# Side-chain substitutions in a nanobody against a DUF6626 family protein

Target, a DUF6626 family protein from Alteromonadales (possibly one domain of it): MQLQDVYAQLKSMNLCKSKYQFSSEFLGMSKGYYSSVVLTRNDKPSICVLSILEYTLKVLASANNGSKNMIAFGSQNKLLWLAEQVRFLIDENCRSRKRKVYSF

Starting nanobody: QVQLQESGGGSVQAGGSLTLSCAASGYIFSKSSIGWFRQAPGKENEGVAAIYSYRGETTYADSVKGRFTISRDNAKDTVYLRMNSLKPEDTAIYYCASVSPNPETGEQDFYWGQGTQVTVSS

Predicted starting complex, target first:
């Protein structure tokens, strides 16, 4: 799963309405970051940006009290699953950095 | 085919305890999240407790916090709901539900058990 898939899922859940909101509220960056840096320049987000996204998804999941009803259960499960996918992206980046450190 | 089977229901006096079990078959249990729901006579279905596949996160309805505990045993493919300090208001049919996102689409597959009756007399 790529960052663009995370954005699409949040939008389909009505939890994120725009790329500007995604940049600022989910990635902790300037409003244009997702559009310019990620989509146009195809730069990969830093581990720090991805960690902010993972944290934000977990906070949002906790706000949905998943034991209220079946809809809330499903929503909290999906948000936690998205956080897990972001963790996978972080781990891939860490493995790449670890190889560079160990090459000396 | 996914199947969920509840057990452990019965009748108990107020203040008593019961433990419900939700046993799963036919899928990868460790990747599933499990929720307990209940329906009292003449009332709508409500959530009770949930345990998620991601890091074992748990949630509880406000009405059961401090009295009920949800736990998971992946070796037995079973989720437990330990219910202490039971009240007549806890009388209901208790259902377990299972969900996991499809890894290719992100769509969620939901499965329900048949239910088990819990009756708490005053």
């Amino acid at each position: 799963m790529q960052l663009q898939d995370v954005y699409a899922q949040l939008k389909s859940m009505n939890l994120c309405k725009s790329k500007y909101q995604f940049s600022s509220e989910f990635l902790g960056m300037s409003k244009g970051y997702y559009s310019s840096v990620v989509l146009t320049r195809n730069d990969k987000p830093s581990i720090c940006v991805l960690s902010i996204l993972e944290y934000t998804l977990k906070v949002l999941a906790s706000a949905n009290n998943g034991s209220k009803n079946m809809i809330a259960f499903g929503s909290q499960n999906k948000l936690l699953w998205l956080a897990e996918q972001v963790r996978f992206l972080i781990d891939e980046n860490c493995r790449s950095r670890k190889r560079k450190v160990y090459s000396f | 085919q996914v199947q969920l089977q509840e057990s452990g229901g019965g009748s108990v006096q107020a203040g008593g305890s019961l433990t419900l079990s939700c046993a799963a078959s036919g899928y990868i249990f460790s990747k599933s999240s499990i929720g307990w729901f209940r329906q009292a006579p003449g009332k709508e279905n409500e959530g009770v407790a949930a345990i998620y596949s991601y890091r074992g996160e748990t949630t509880y309805a406000d009405s059961v916090k401090g009295r009920f505990t949800i736990s998971r045993d992946n070796a037995k493919d079973t989720v437990y709901l330990r219910m202490n300090s039971l009240k007549p208001e806890d009388t209901a049919i208790y259902y377990c539900a299972s969900v996991s996102p499809n890894p290719e689409t992100g769509e969620q597959d939901f499965y329900w058990g048949q239910g088990t009756q819990v009756t708490v007399s005053s």

The site was mostly helical. It presented the target's hydrophobic Met70, Phe73, Leu80 and Trp81 among polar Gln76 and Asn77 and charged Glu54, Lys58, Lys78, Glu84 and Arg87, with a loop from Asn65 to Asn69 alongside. The nanobody met it with all three CDR loops and part of its framework.

No measurements enter this account; every structure and every effect on binding was predicted. Residues are numbered sequentially along each chain, without an antibody numbering scheme. In each round a script made one substitution in the parent, meaning the best design up to then.

## CDR2, CDR1 and the surface around target Phe73

Round 1. With Y52D, the predicted affinity for the target fell sharply. In CDR2, Tyr52 had rested against target Phe73, Gln76, Asn77 and Leu80, whereas the variant could not be placed reliably. Aspartate is short and costly to strip of water, so it was probably a poor stand-in for a ring covering partly hydrophobic surface.

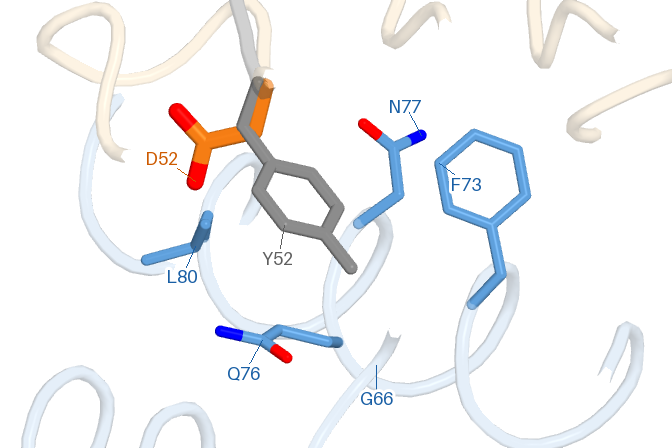
Y52D laid onto the parent's pose near target Phe73, Gln76, Asn77 and Leu80, with the old side chain gray, the new one orange and target residues blue. Only one of the repeated predictions is pictured each time, with dashes for its possible hydrogen bonds; the text counts only contacts that most of the models share.

Round 2. Modelled binding with G35M worsened greatly. Gly35 of CDR1 had only grazed target Phe73, and the methionine variant gave no dependable binding geometry. Glycine has no side chain, and the space it leaves may be needed for the target to sit close.

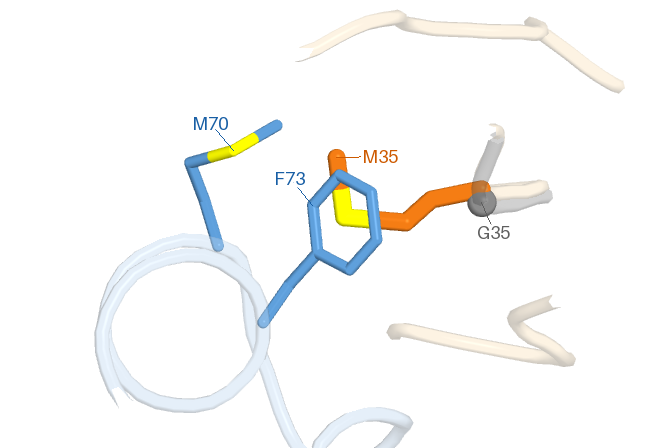
G35M laid onto the parent's pose, with target Met70 and Phe73.

Round 3. With T59H, computed binding came out weaker than for the parent. Thr59 of CDR2 had lightly brushed target Asn65, Gly66, Ser67 and Gln76, while histidine leaned more firmly on Gln76 alone. The ring may have fitted less well beside the target loop, though the contacts gave no clear reason for the loss.

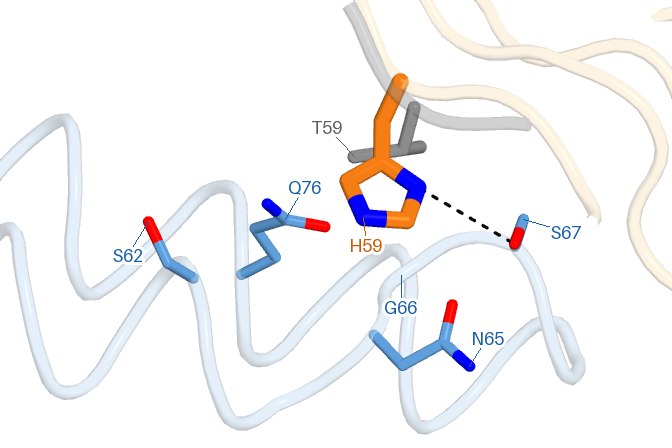
T59H beside target Asn65, Gly66, Ser67 and Gln76.

Round 4. A50E was predicted to render the binder far less potent at binding the target. The methyl group of Ala50, in CDR2, had lain against target Phe73; with glutamate, the arrangement of the complex became uncertain. A longer, charged side chain probably suited neither the space nor the nonpolar ring.

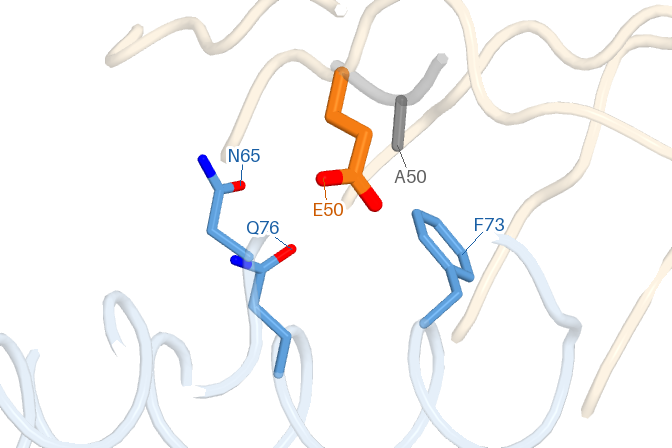
A50E with target Asn65, Phe73 and Gln76.

Round 5. Assessed Y52T, and the computed verdict was a large loss. No trustworthy complex replaced the one in which Tyr52 spanned target Phe73, Gln76, Asn77 and Leu80. Threonine is neutral, so charge alone was unlikely to explain the aspartate result. Both residues lacked the ring's reach and area.

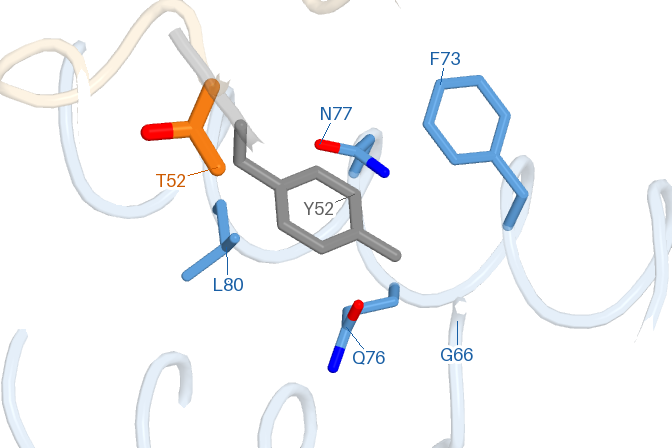
Y52T with target Phe73, Gln76, Asn77 and Leu80.

## CDR3 and CDR1 along the target helix

Round 6. With F110T, the expected affinity fell steeply. Phe110 of CDR3 had covered target Met70 and Gly74, and the variant had no well-defined position on the target. A glycine in a helix leaves a flat spot that an aromatic ring can approach closely; small, polar threonine presumably could not fill it.

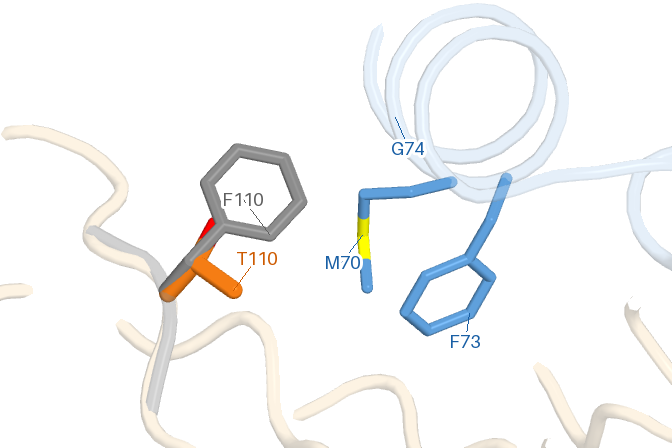
F110T laid onto the parent's pose, with target Met70, Phe73 and Gly74.

Round 7. Predicted binding with Q108K worsened markedly. Gln108 of CDR3 had hydrogen-bonded to target Asn77 and the backbone of Gly74 while lying against Gly74 and Lys78. The variant could not be positioned with any certainty. An amide both donates and accepts hydrogen bonds, whereas lysine only donates, and its charge may have been repelled by target Lys78.

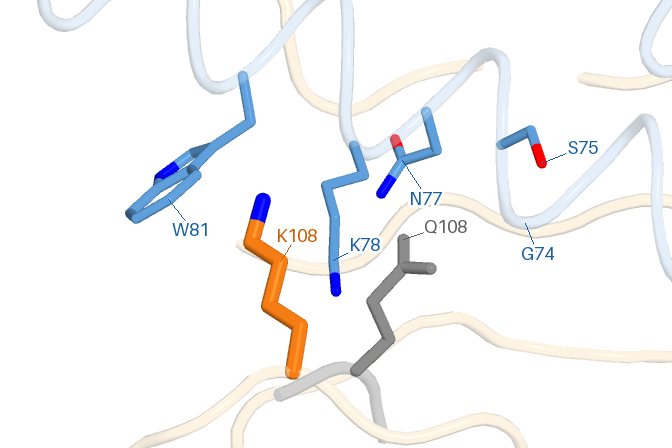
Q108K near target Gly74, Asn77 and Lys78.

Round 8. With G35R, modelled binding came out weaker than for the parent. The binder adopted a different pose, in which Arg35 met target Leu80; Gly35 had just reached Phe73. Together with the methionine result, this suggested that the original pose had no room for a long side chain here.

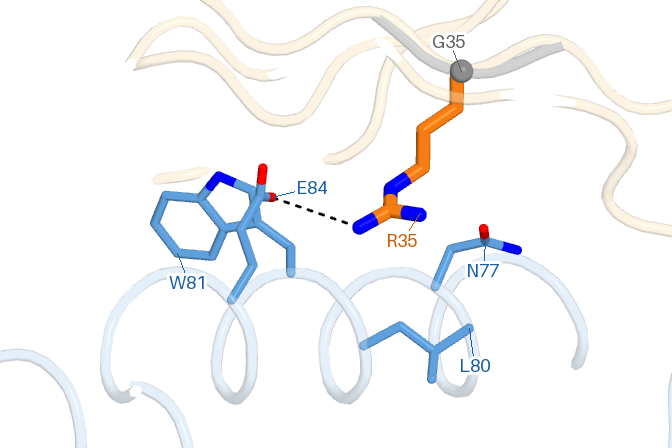
G35R with the old binder laid onto the new pose, near target Asn77, Leu80, Trp81 and Glu84.

Round 9. G106M was predicted to make the binder more potent at binding the target. Gly106 of CDR3 had scarcely reached target Lys78 and Trp81. Methionine settled against target Met1, Gln9 and Trp81, and its backbone hydrogen-bonded to Lys78. Elsewhere, binder Arg55 gained a salt bridge to target Glu54, and binder Gln108 lost its packing against target Gly74. The flexible, nonpolar chain probably helped by covering unused surface around the tryptophan. This variant became the parent.

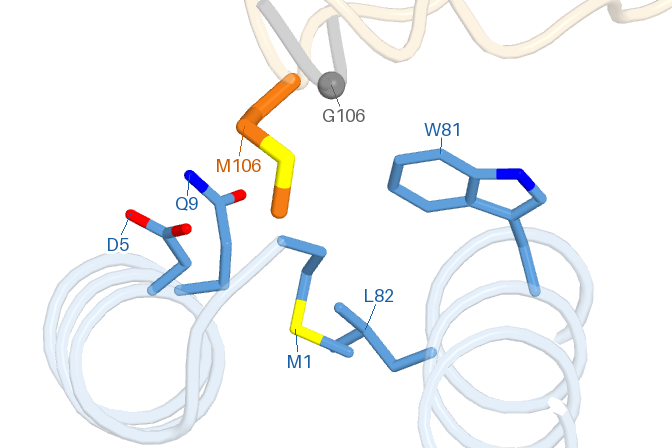
G106M among target Met1, Asp5, Gln9 and Trp81.

Round 10. Tested S33L, for a predicted verdict of heavy loss. Ser33 of CDR1 had nestled against target Phe73 and hydrogen-bonded to Asn77; the leucine variant yielded no credible complex. Leucine has no hydroxyl to make that bond, and its bulk probably crowded a close fit.

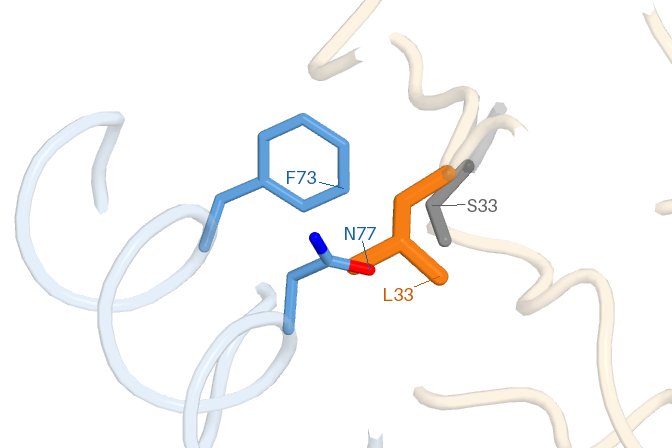
S33L laid onto the parent's pose, with target Phe73 and Asn77.

Round 11. With P101I, the computed affinity rose. Pro101 of CDR3 had contacted target Trp81, and isoleucine reached both Trp81 and Lys78. Binder Met106 added contact with target Asp5, and binder Gln108 regained its packing against target Gly74, although binder Tyr54 and Arg55 lost their polar bonds to target Glu54. A branched hydrocarbon plausibly suited both the indole ring and the aliphatic stem of the lysine. P101I was carried forward alongside G106M.

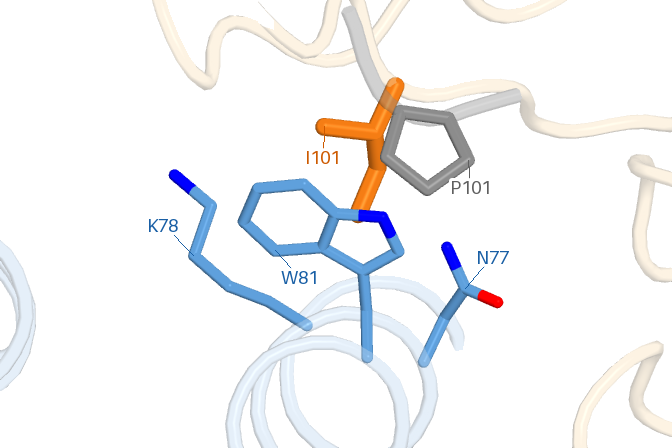
P101I with target Asn77, Lys78 and Trp81.

Round 12. Modelled binding with I101V held. Valine kept the contacts with target Lys78 and Trp81 despite being one carbon shorter. The position seemed to favor a branched, nonpolar residue without demanding the extra length. Ile101 stayed in the parent.

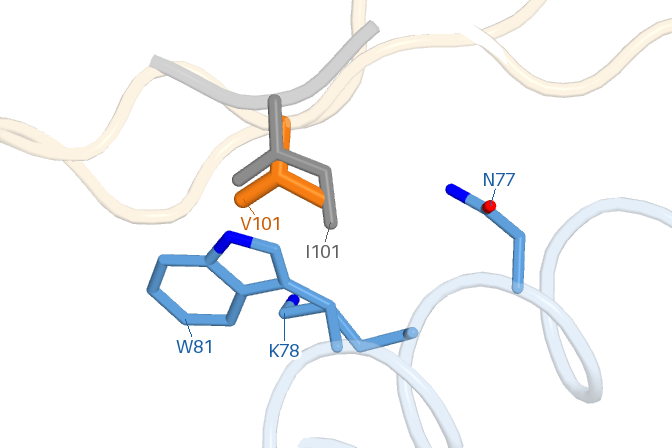
I101V with target Asn77, Lys78 and Trp81.

Round 13. With I34F, predicted binding came out about equal to the parent's. Either residue at this CDR1 position made only glancing contact with target Phe73, so the larger ring apparently added nothing to the interface. The substitution was not kept.

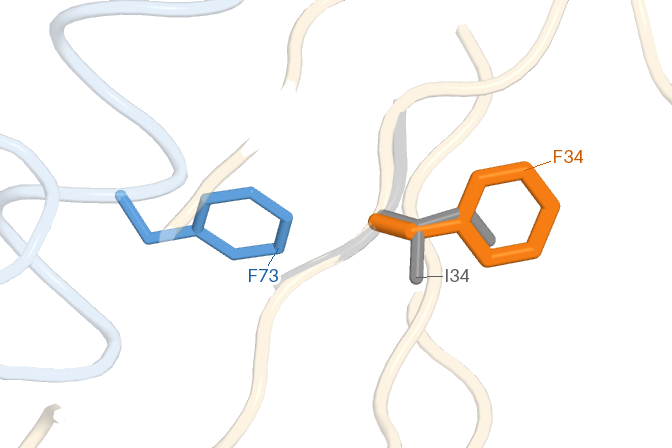
I34F near target Phe73.

Round 14. S33H was expected to leave the binder much less potent at binding the target. Histidine lay against target Phe73, Gln76 and Asn77, with a backbone hydrogen bond to Asn77 in place of the serine's bond. Binder Thr59, Tyr60 and Ile101 also gained contacts. However, binder Tyr52 lost its packing against target Phe73 and Gln76, along with a hydrogen bond it had by then formed to Gln76. As with leucine, bulk was the likely problem, and the new contacts seemingly did not make up for disturbing the tyrosine.

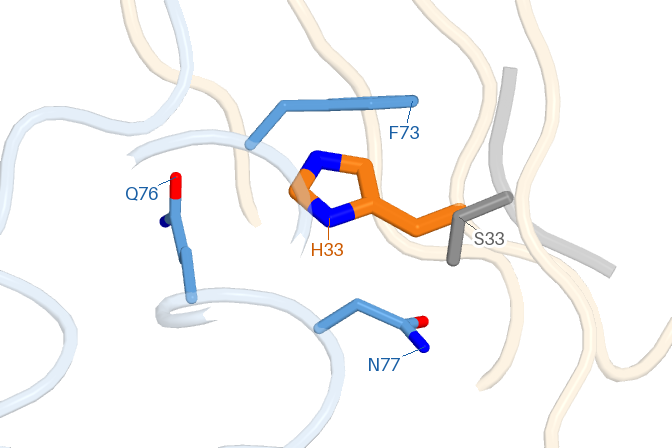
S33H with target Phe73, Gln76 and Asn77.

## CDR2 and CDR3, from target Phe73 to the charged edge

Round 15. Assessed Y52P, and the modelled verdict was a loss. Proline retained only target Leu80, giving up Phe73, Asn77 and Gln76, hydrogen bond included. Binder Tyr54 also came away from target Lys58. The compact ring apparently could not span the tyrosine's surface, though the contacts did not show why it fared less badly than aspartate or threonine.

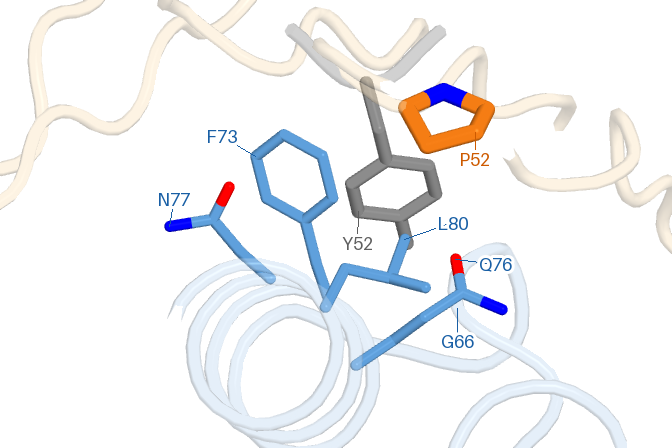
Y52P with target Phe73, Gln76, Asn77 and Leu80.

Round 16. With V99A, the predicted affinity stayed about where it was. Val99 of CDR3 had touched target Phe73 and Asn77, and alanine kept only Phe73. Binder Phe110 gained contact with that ring, while binder Gln108 lost contact with target Lys78. These small shifts may have offset one another, and the parent kept valine.

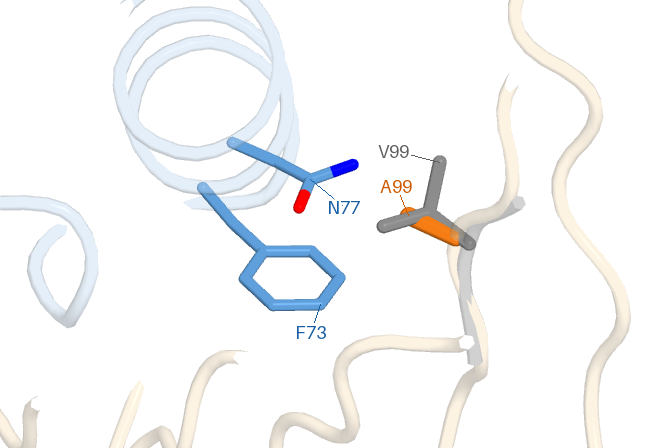
V99A with target Phe73 and Asn77.

Round 17. Computed binding with R55Y improved. Arg55 of CDR2, no longer paired with target Glu54, had sat near the like charge of target Lys58. Tyrosine lay against target Lys58, Ala83 and Glu84, and hydrogen-bonded to Glu54 and the backbone of Ala83 and Glu84. Binder Tyr54 exchanged contact with target Lys58 for Trp81. Relief of repulsion and added ring packing probably both contributed. R55Y joined the parent.

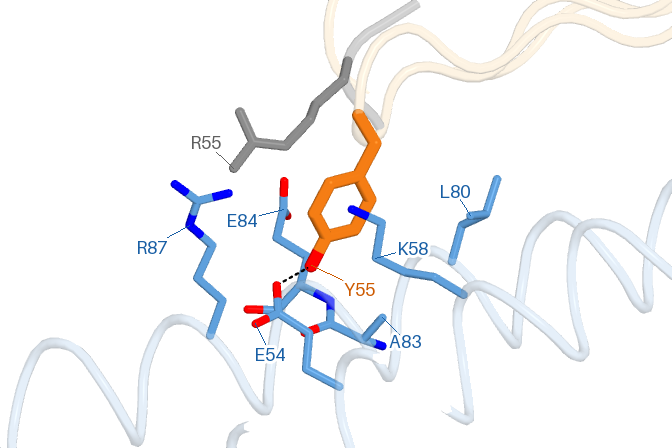
R55Y among target Glu54, Lys58, Ala83, Glu84 and Arg87.

Round 18. With Y52V, modelled binding came out far weaker than for the parent. Valine touched only target Leu80, losing the other packing contacts and the hydrogen bond to Gln76. Binder Tyr55 picked up target Leu80, but binder Ala97 lost target Met70. Hydrophobicity alone thus seemed insufficient: every replacement tried here was smaller than tyrosine, and each lowered predicted binding.

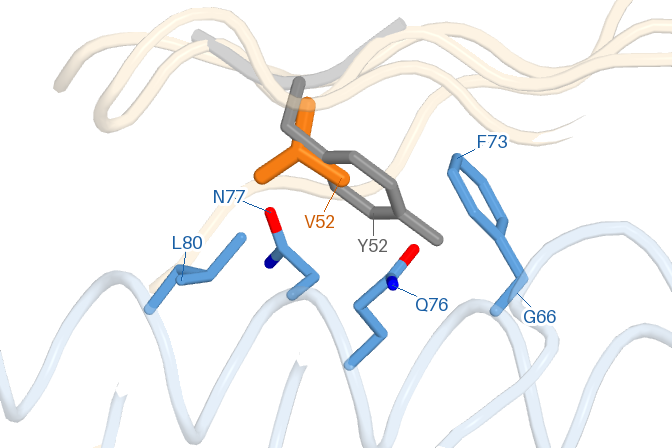
Y52V with target Phe73, Gln76, Asn77 and Leu80.

Round 19. Y55W was predicted to leave the binder about as potent at binding the target as the parent. Tryptophan spread across target Glu54, Lys58, Leu80, Ala83, Glu84 and Arg87 and hydrogen-bonded to the backbone of Leu80, but lost the tyrosine's hydrogen bonds. Broader packing may have balanced that loss, which suggested that either neutral aromatic suited this edge. Tyr55 was retained.

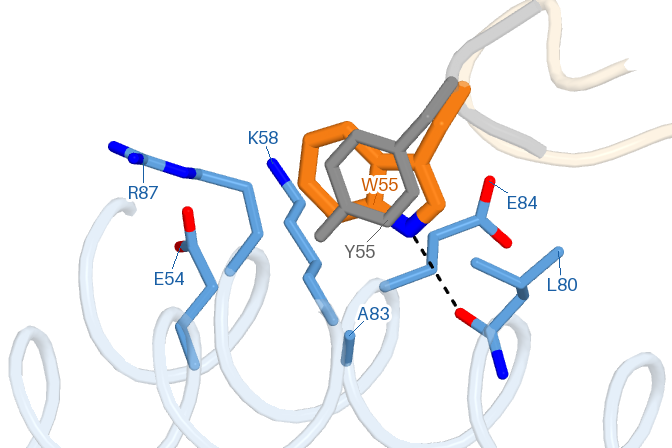
Y55W among target Glu54, Lys58, Leu80, Ala83, Glu84 and Arg87.

## The whole interface

The best design carried G106M, P101I and R55Y. Its predicted binding was far stronger than that of the starting nanobody, and its interface was modelled with confidence.

Final nanobody: QVQLQESGGGSVQAGGSLTLSCAASGYIFSKSSIGWFRQAPGKENEGVAAIYSYYGETTYADSVKGRFTISRDNAKDTVYLRMNSLKPEDTAIYYCASVSINPETMEQDFYWGQGTQVTVSS

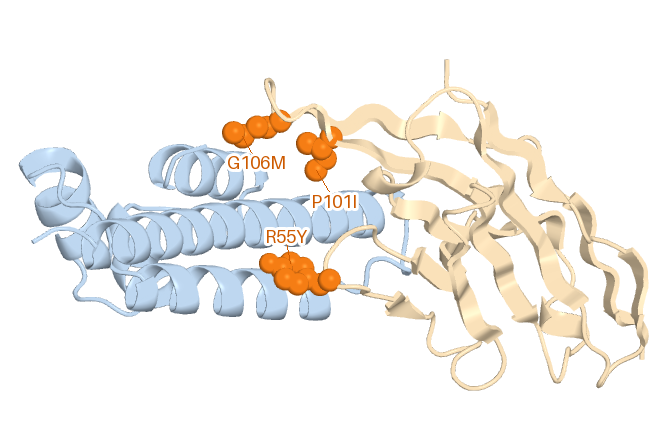
The final complex, with the target pale blue, the binder pale orange and the side chains that differ from the start as orange spheres.

The predictions favored a close fit around target Met70, Phe73, Gly74 and Asn77. On the binder, this meant large aromatics at Tyr52 and Phe110, the hydrogen-bonding amide of Gln108, and small residues at Ser33, Gly35 and Ala50. Framework Phe37 and Trp112 also contacted target Met70, and the backbone of binder Gly47, Tyr60 and Ala61 bonded to the target loop at Ser67 and Lys68, but none of these was varied.

The predicted gains came on the flanks. Around target Lys78 and Trp81, the models favored methionine at binder position 106 and isoleucine or valine at 101. Among target Glu54, Lys58 and Glu84, they favored tyrosine or tryptophan at binder position 55. Binder positions 34 and 99 tolerated the changes tried.

The predictions argued against shrinking binder Tyr52 or Phe110, adding bulk at binder positions 33, 35, 50 or 59, burying an acid beside target Phe73, and placing a positive charge next to target Lys58 or Lys78.